# Shaping a Minibinder Against a Histidine Triad Protein

The starting design was a helical minibinder of 94 residues that found no well-defined position on its target, a histidine triad protein. All structures and binding effects described here, however plausible, were computed rather than measured.

Target sequence: MDQVFAPWRIEWVERSGKNPDVEECVFCELPEWDDDRENRLLAENDHAYVLLNNYPYNPGHAMVIPRAHSGAYGDLDDAALLDHAHLKQRTIDAMDAAFDPDGYNVGLNLGGSAAGGSIDDHLHTHVVPRWSGDNNFMAVISDTKVIVEALEDSYDRLHDAFADQSGATVTDSDDAVSFS

Starting binder: HYAYSYQAEMLARALFKQYKKSGDDPEKLEETIRKLFDQFFDFAKSHKGNPEIYESTARFFESLALEIAREFEENGAPLPDRVIDLIEDFLRRR

Modelled complex:
């Protein structure tokens, strides 16, 4: 009867046409790619970054990802732990400013194993804004062009919210907001 | 304010932007909204044993219908008659 609902269990889908090699981890490579906006990279600090989820549970669903390639939370060193935690805090603050949700689900899947899966081998913390009475409505529209416009709107609003935070460095509206 | 309102507002803005990118094409707008409403009914069918999910989903799409009209009005754009008819048919059927 009691099922722990984990909205972040929506599968991550790798971007087609970029580094499809099964030995490469998309979360390791993505911060090195050009075109932060196109790749949905919102914000970063020295050891972590924030990515807008292409398959959101709700508007604004994002992930906070340590740069270090580790599937084990206990393997992150202190600098990575602190940077990851600080970006989670900044992400929630940005969502408050951008969307004013009623609450949040924050979590990650630990200990899942997949043969050769790079995503299960690289930690990514979901931050999902929630509204009273919501359901996974974004899944209902996920195969329409409307999802693309919704993602662009979410990106713009979150990027502006990150850019307004103390310590933000912004070089271009198409570049991720940097906190160093 | 309304939890459904913000989600519906964002989606209505996305629909309006898509409409403008299509060159104000009323047939493409109608097709897109019809697809969204059809996905509502498919989603509702897959959760038929849970009336709470059905009602919650129906309220969201009612809010979406209202926010689409509001978004077009706020941008000074008339909502095409075909889309008005589609929205009214959805509200009648749900």
């Amino acid at each position: 009867m009691d099922q722990v609902f984990a909205p972040w269990r929506i599968e991550w889908v790798e971007r087609s046409g970029k580094n499809p090699d099964v030995e490469e981890c998309v979360f390791c490579e993505l911060p090195e790619w050009d075109d932060d906006r196109e790749n949905r990279l919102l914000a970063e600090n020295d050891h972590a970054y924030v990515l807008l989820n292409n398959y959101p549970y709700n508007p604004g669903h994002a992930m906070v990802i340590p740069r270090a390639h580790s599937g084990a939370y206990g393997d992150l060193d202190d600098a990575a732990l602190l940077d990851h935690a600080h970006l989670k805090q900044r992400t929630i603050d940005a969502m408050d400013a951008a969307f004013d949700p009623d609450g949040y689900n924050v979590g990650l899947n630990l200990g899942g194993s997949a043969a050769g899966g790079s995503i299960d081998d690289h930690l990514h913390t979901h931050v999902v804004p929630r509204w009273s009475g919501d359901n996974n409505f974004m899944a209902v529209i996920s195969d329409t062009k409307v999802i693309v416009e919704a993602l662009e709107d979410s990106y713009d609003r979150l990027h502006d919210a990150f850019a307004d935070q103390s310590g933000a460095t912004v070089t271009d509206s198409d570049d991720a907001v940097s906190f160093s | 304010h309304y939890a459904y309102s913000y989600q519906a507002e964002m989606l209505a803005r996305a629909l309006f932007k898509q409409y403008k990118k299509s060159g104000d094409d009323p047939e493409k707008l109608e097709e897109t909204i019809r697809k969204l409403f059809d996905q509502f009914f498919d989603f509702a069918k897959s959760h038929k044993g849970n009336p709470e999910i059905y009602e919650s989903t129906a309220r969201f799409f009612e809010s979406l219908a209202l926010e689409i009209a509001r978004e077009f009005e706020e941008n000074g754009a008339p909502l095409p008659d075909r889309v008005i008819d589609l929205i009214e048919d959805f509200l009648r059927r749900r």

Each trial mutated the incumbent, the best binder so far. Without a reliable pose, the starting design's residues had no assignable contacts.

## The binder's helices

Trial 1 replaced two hydrophobic residues with charged ones: Met10Asp in helix 1 and Phe40Lys in helix 2. Per the model, the pair probably impaired recognition of the target, and it was discarded. No trustworthy pose emerged to explain why.

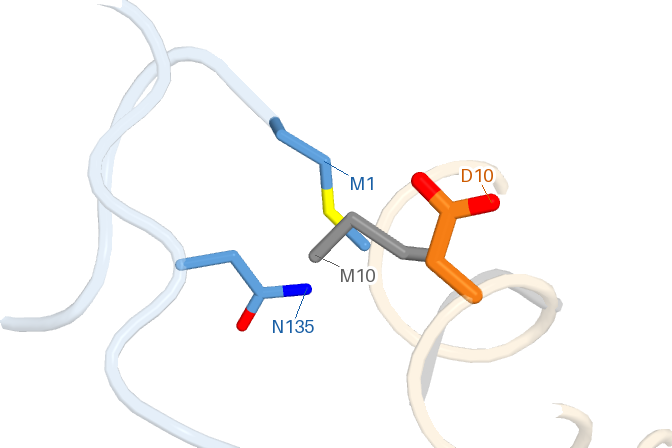
Met10Asp near target Met1 and Asn135, with the old binder laid onto the new pose (old side chain gray, new orange, target residues blue). Throughout, dashed lines are the polar contacts of just the one model drawn; the description keeps to bonds found in a majority of the models.

Trial 2 combined Leu36Ile in helix 2 with Phe60Met in helix 3. Predicted complex formation seemed unaffected, so the incumbent stayed. Ile36 grazed target Ile141, and Met60 rested on target Phe137.

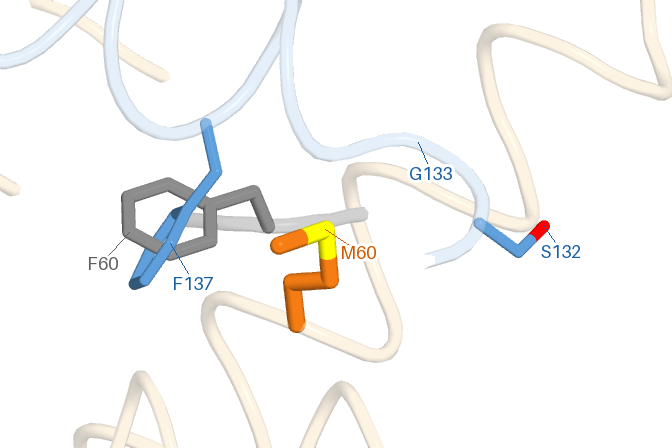
Phe60Met beside target Ser132, Gly133 and Phe137.

Trial 3 introduced the polar mutations Leu11Ser in helix 1 and Phe43His in helix 2. In modelled binding the variant was impaired, and it was dropped. Lost hydrophobic surface may have mattered, but the pose was uncertain.

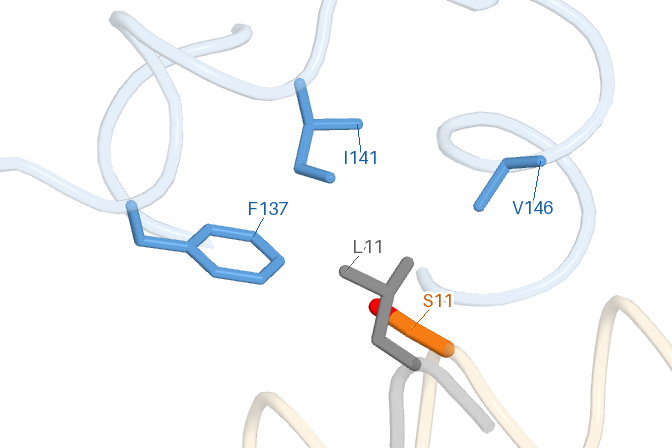
Leu11Ser near target Phe137, Ile141 and Val146.

Trial 4 paired Phe43His with Lys17Arg in helix 1. The prediction was likely a wash, again without a dependable pose, and neither was kept. This cast suspicion on Leu11Ser in the previous trial, without isolating it.

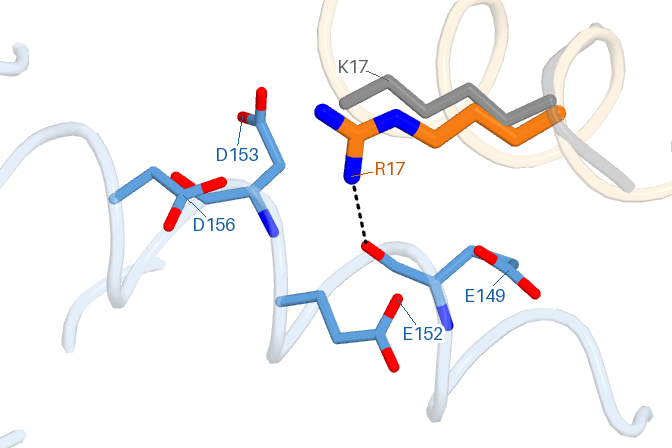
Lys17Arg near target Glu149, Glu152, Asp153 and Asp156.

Trial 5 made Tyr4Phe in the loop before helix 1 and Ser56Gly in helix 3. Swapped into the incumbent, they did not appreciably alter predicted binding and were set aside. The binder's placement stayed unresolved.

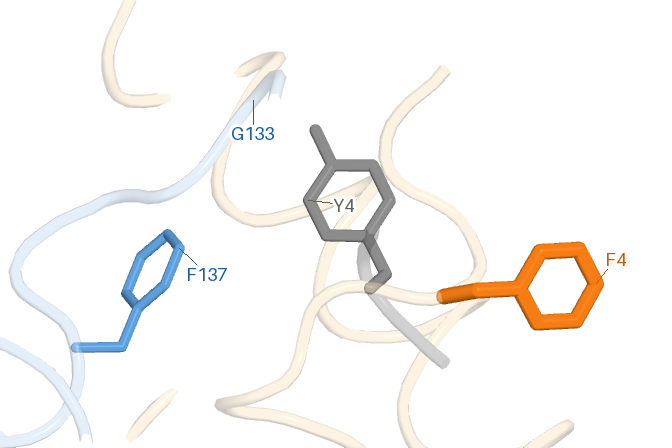
Tyr4Phe beside target Gly133 and Phe137.

Trial 6 trimmed two helix 1 side chains through Tyr6Phe and Leu11Val. Computed affinity seemed to stay where it was, and the incumbent stood. Phe6 lay against target Pro59, Phe99 and Trp131, while Val11 only brushed target Ile141 and Val146.

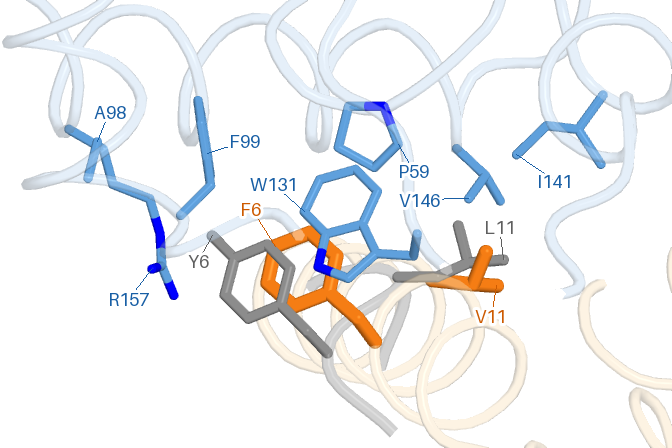
Tyr6Phe and Leu11Val with target Pro59, Phe99, Trp131, Ile141 and Val146.

## The target's acidic stretch and hydrophobic patch

Trial 7 joined Lys17Arg to its helix 1 neighbor, Gln18Ile. According to the model, the pair probably enhanced recognition, and this variant became the incumbent. In the now defined pose, Arg17 formed a salt bridge with target Glu149, and Ile18 packed against target Lys145, Val146 and Glu149. Isoleucine plausibly suited the valine and the aliphatic stems of those charged residues, though neither mutation was tested alone.

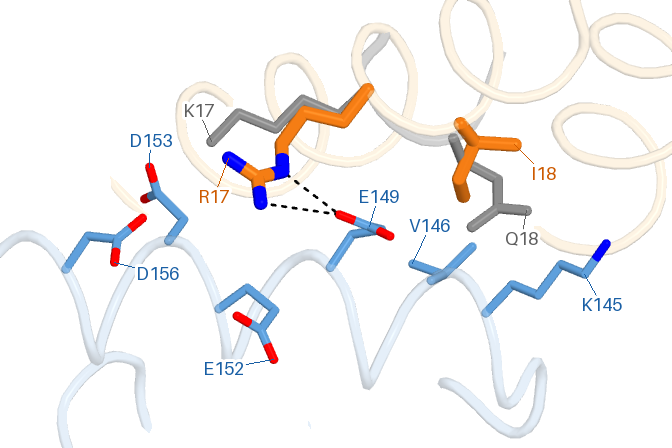
Gln18Ile and Lys17Arg with target Lys145, Val146, Glu149 and Asp153.

Trial 8 made Arg13Pro and Phe40Pro. Arg13, in helix 1, had formed a salt bridge with target Asp153 while lying near the like-charged target Arg157; Phe40 had covered target Phe137, Val140 and Ile141. Relative to the incumbent, the prolines seemed to strongly disfavor predicted complex formation and were rejected. The defined pose vanished, probably because proline both removed those side chains and disrupted helical hydrogen bonding.

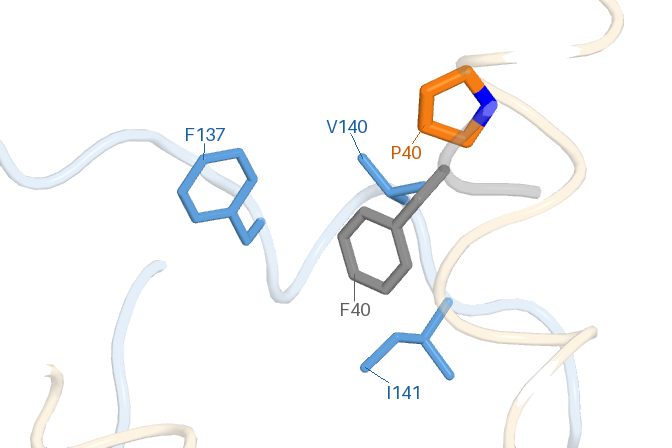
Phe40Pro, laid onto the earlier design's pose, with target Phe137, Val140 and Ile141.

Trial 9 tested Leu11Gln and Phe60Leu, whose original residues touched target Ile141 and Phe137, respectively. In computed binding the variant was severely impaired, and the incumbent remained. No reliable pose survived. Like serine earlier, polar glutamine may have been a poor partner for the target's isoleucine.

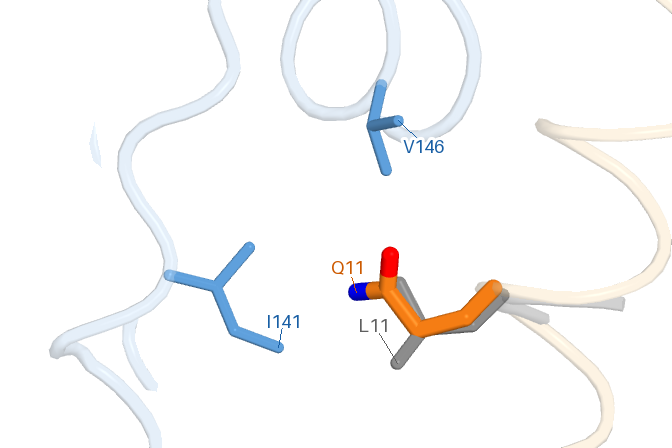
Leu11Gln beside target Ile141 and Val146.

Trial 10 combined Lys21His, at a helix 1 salt bridge to target Glu149, with Phe40Met, over the hydrophobic patch. The pair was predicted to be a likely setback and was not kept. His21 made a hydrogen bond in place of the salt bridge, and Met40 held no lasting contact, although binder Gln39 reached target Ile141. Weaker charge pairing and the missing ring could both have contributed.

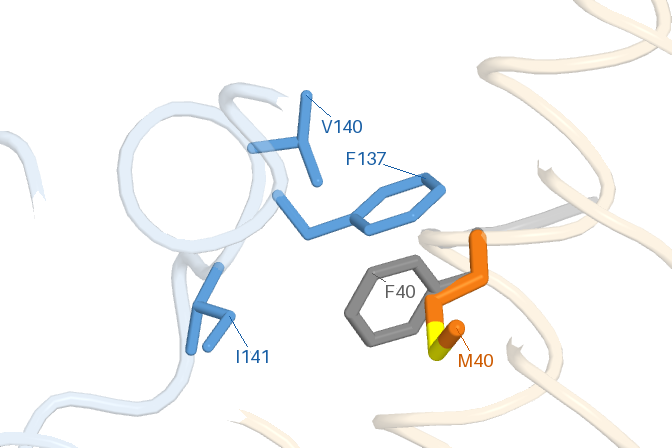
Phe40Met with target Phe137, Val140 and Ile141.

Trial 11 revisited the residues facing target Ile141 and Phe137 with Leu11Ile and Phe60Gln. Placed in the incumbent, they boosted predicted binding, and both were carried forward. Ile11 touched target Phe137, Met138, Ile141 and Val146, while Gln60 stayed against Phe137 and hydrogen-bonded to the backbone of target Gly133. Binder Gln7 and Phe61 also gained contact with Phe137, as binder Tyr4 lost it. Broader packing or the new hydrogen bond might explain the gain.

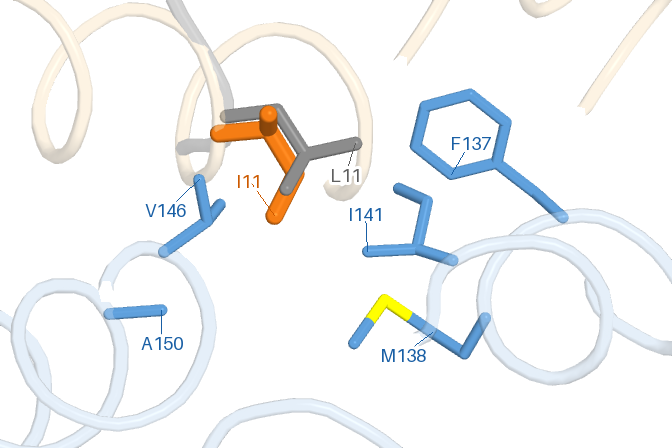
Leu11Ile among target Phe137, Met138, Ile141, Val146 and Ala150.

## Around target Pro59 and Met138

Trial 12 made Tyr6Ala and the reversion Gln60Phe. Tyr6 had leaned on target Pro59, Phe99 and Trp131, and Gln60 had engaged target Gly133 and Phe137. The pair appeared to leave predicted affinity far higher, giving a new incumbent. Ala6 still touched Pro59 and Trp131, and Phe60 lay on Phe137. Binder Tyr4 reached target Trp131, and binder Gln7 gained hydrogen bonds to the backbone of target Tyr57 and Asn135. The smaller alanine may have let helix 1 settle against these loops, though the restored phenylalanine could share the credit.

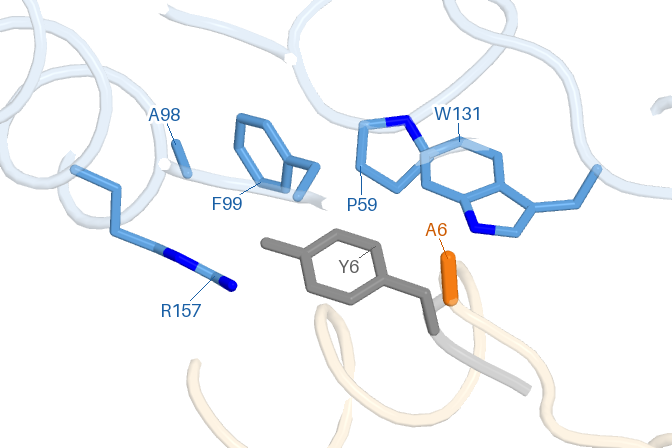
Tyr6Ala near target Pro59, Phe99 and Trp131.

Trial 13 introduced Ala6Trp, against target Pro59 and Trp131, and Gln7Trp, where glutamine had hydrogen-bonded to target Tyr57, Asn58 and Asn135. Per the model, recognition probably suffered greatly, and both were rejected. Trp6 contacted target Phe99 and Trp131, and Trp7 spread across target Pro59, Phe137, Met138 and Ile141. This packing apparently could not repay the lost hydrogen bonds, and the added bulk may have displaced neighboring contacts.

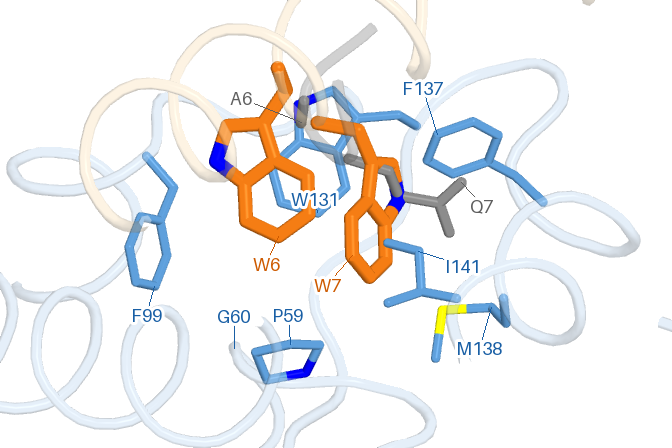
Gln7Trp and Ala6Trp with target Pro59, Phe99, Trp131, Phe137, Met138 and Ile141.

Trial 14 tested Met10Phe and Ile11Leu. Met10 had nestled among target Pro59, Met138 and Ala150, and Ile11 against target Ile141. Compared with the incumbent, the pair seemed to disfavor modelled complex formation and was dropped. Both positions kept their partners, but binder Tyr4 left target Trp131, and binder Gln7 lost its bond to target Tyr57.

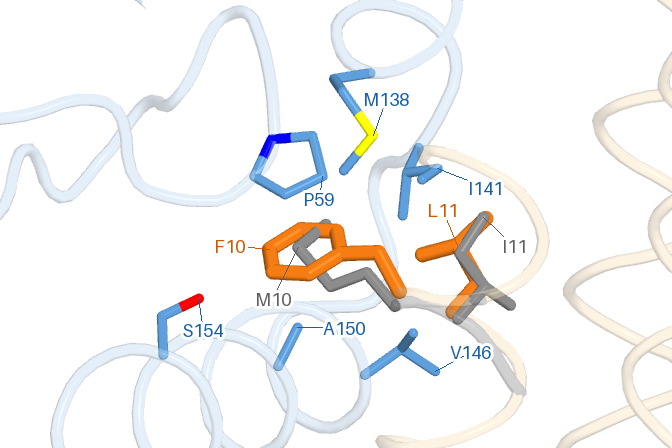
Met10Phe and Ile11Leu with target Pro59, Met138, Ile141 and Ala150.

Trial 15 paired Met10Phe with Leu36Ile, where leucine had touched target Ile141. Predicted binding was impaired, and the incumbent held. Ile36 shifted to target Val146, Phe10 kept methionine's partners, and the same Tyr4 and Gln7 contacts disappeared. The repetition suggested that a rigid ring at position 10 nudged helix 1 off the target's loops, although Met10Phe was never tested alone.

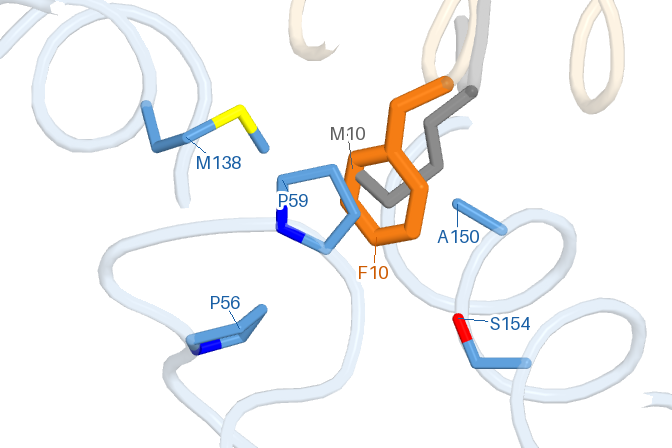
Met10Phe near target Pro56, Pro59, Met138, Ala150 and Ser154.

## The interface as a whole

The best design came from trial 12 and carried Tyr6Ala, Leu11Ile, Lys17Arg and Gln18Ile. It was predicted to bind far better than the start, through a confidently modelled interface.

Final binder: HYAYSAQAEMIARALFRIYKKSGDDPEKLEETIRKLFDQFFDFAKSHKGNPEIYESTARFFESLALEIAREFEENGAPLPDRVIDLIEDFLRRR

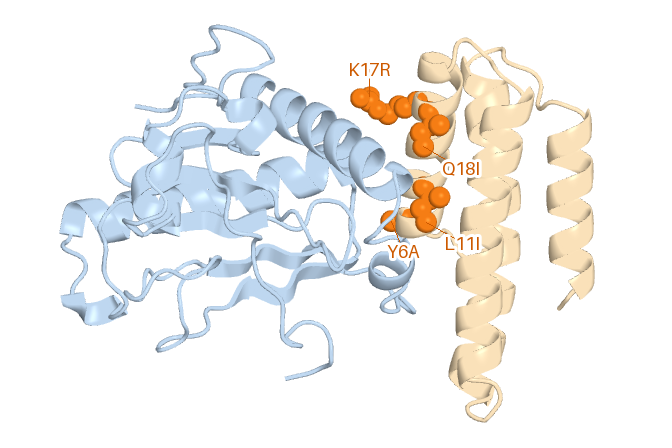
The final complex, with the target pale blue, the binder pale orange and side chains that differ from the start as orange spheres.

The predictions favored a binder whose first helix matched successive surfaces. At the target's loops, they preferred a small residue at binder position 6, a hydrogen-bonding glutamine at 7 and a flexible methionine at 10. Over target Phe137, Val140, Ile141 and Val146, they favored isoleucines at 11 and 18, supported from the other helices by Leu36 and aromatic rings at 40, 43 and 60, though position 60 also accepted glutamine. Opposite target Glu149, Asp153 and Asp156, they favored long, positively charged side chains at 13, 17 and 21.

Because mutations came in pairs, individual preferences remained inferences. Within that limit, the predictions argued against helical prolines, tryptophans at 6 and 7, aspartate or phenylalanine at 10, polar residues at 11 and loss of the ring at 40.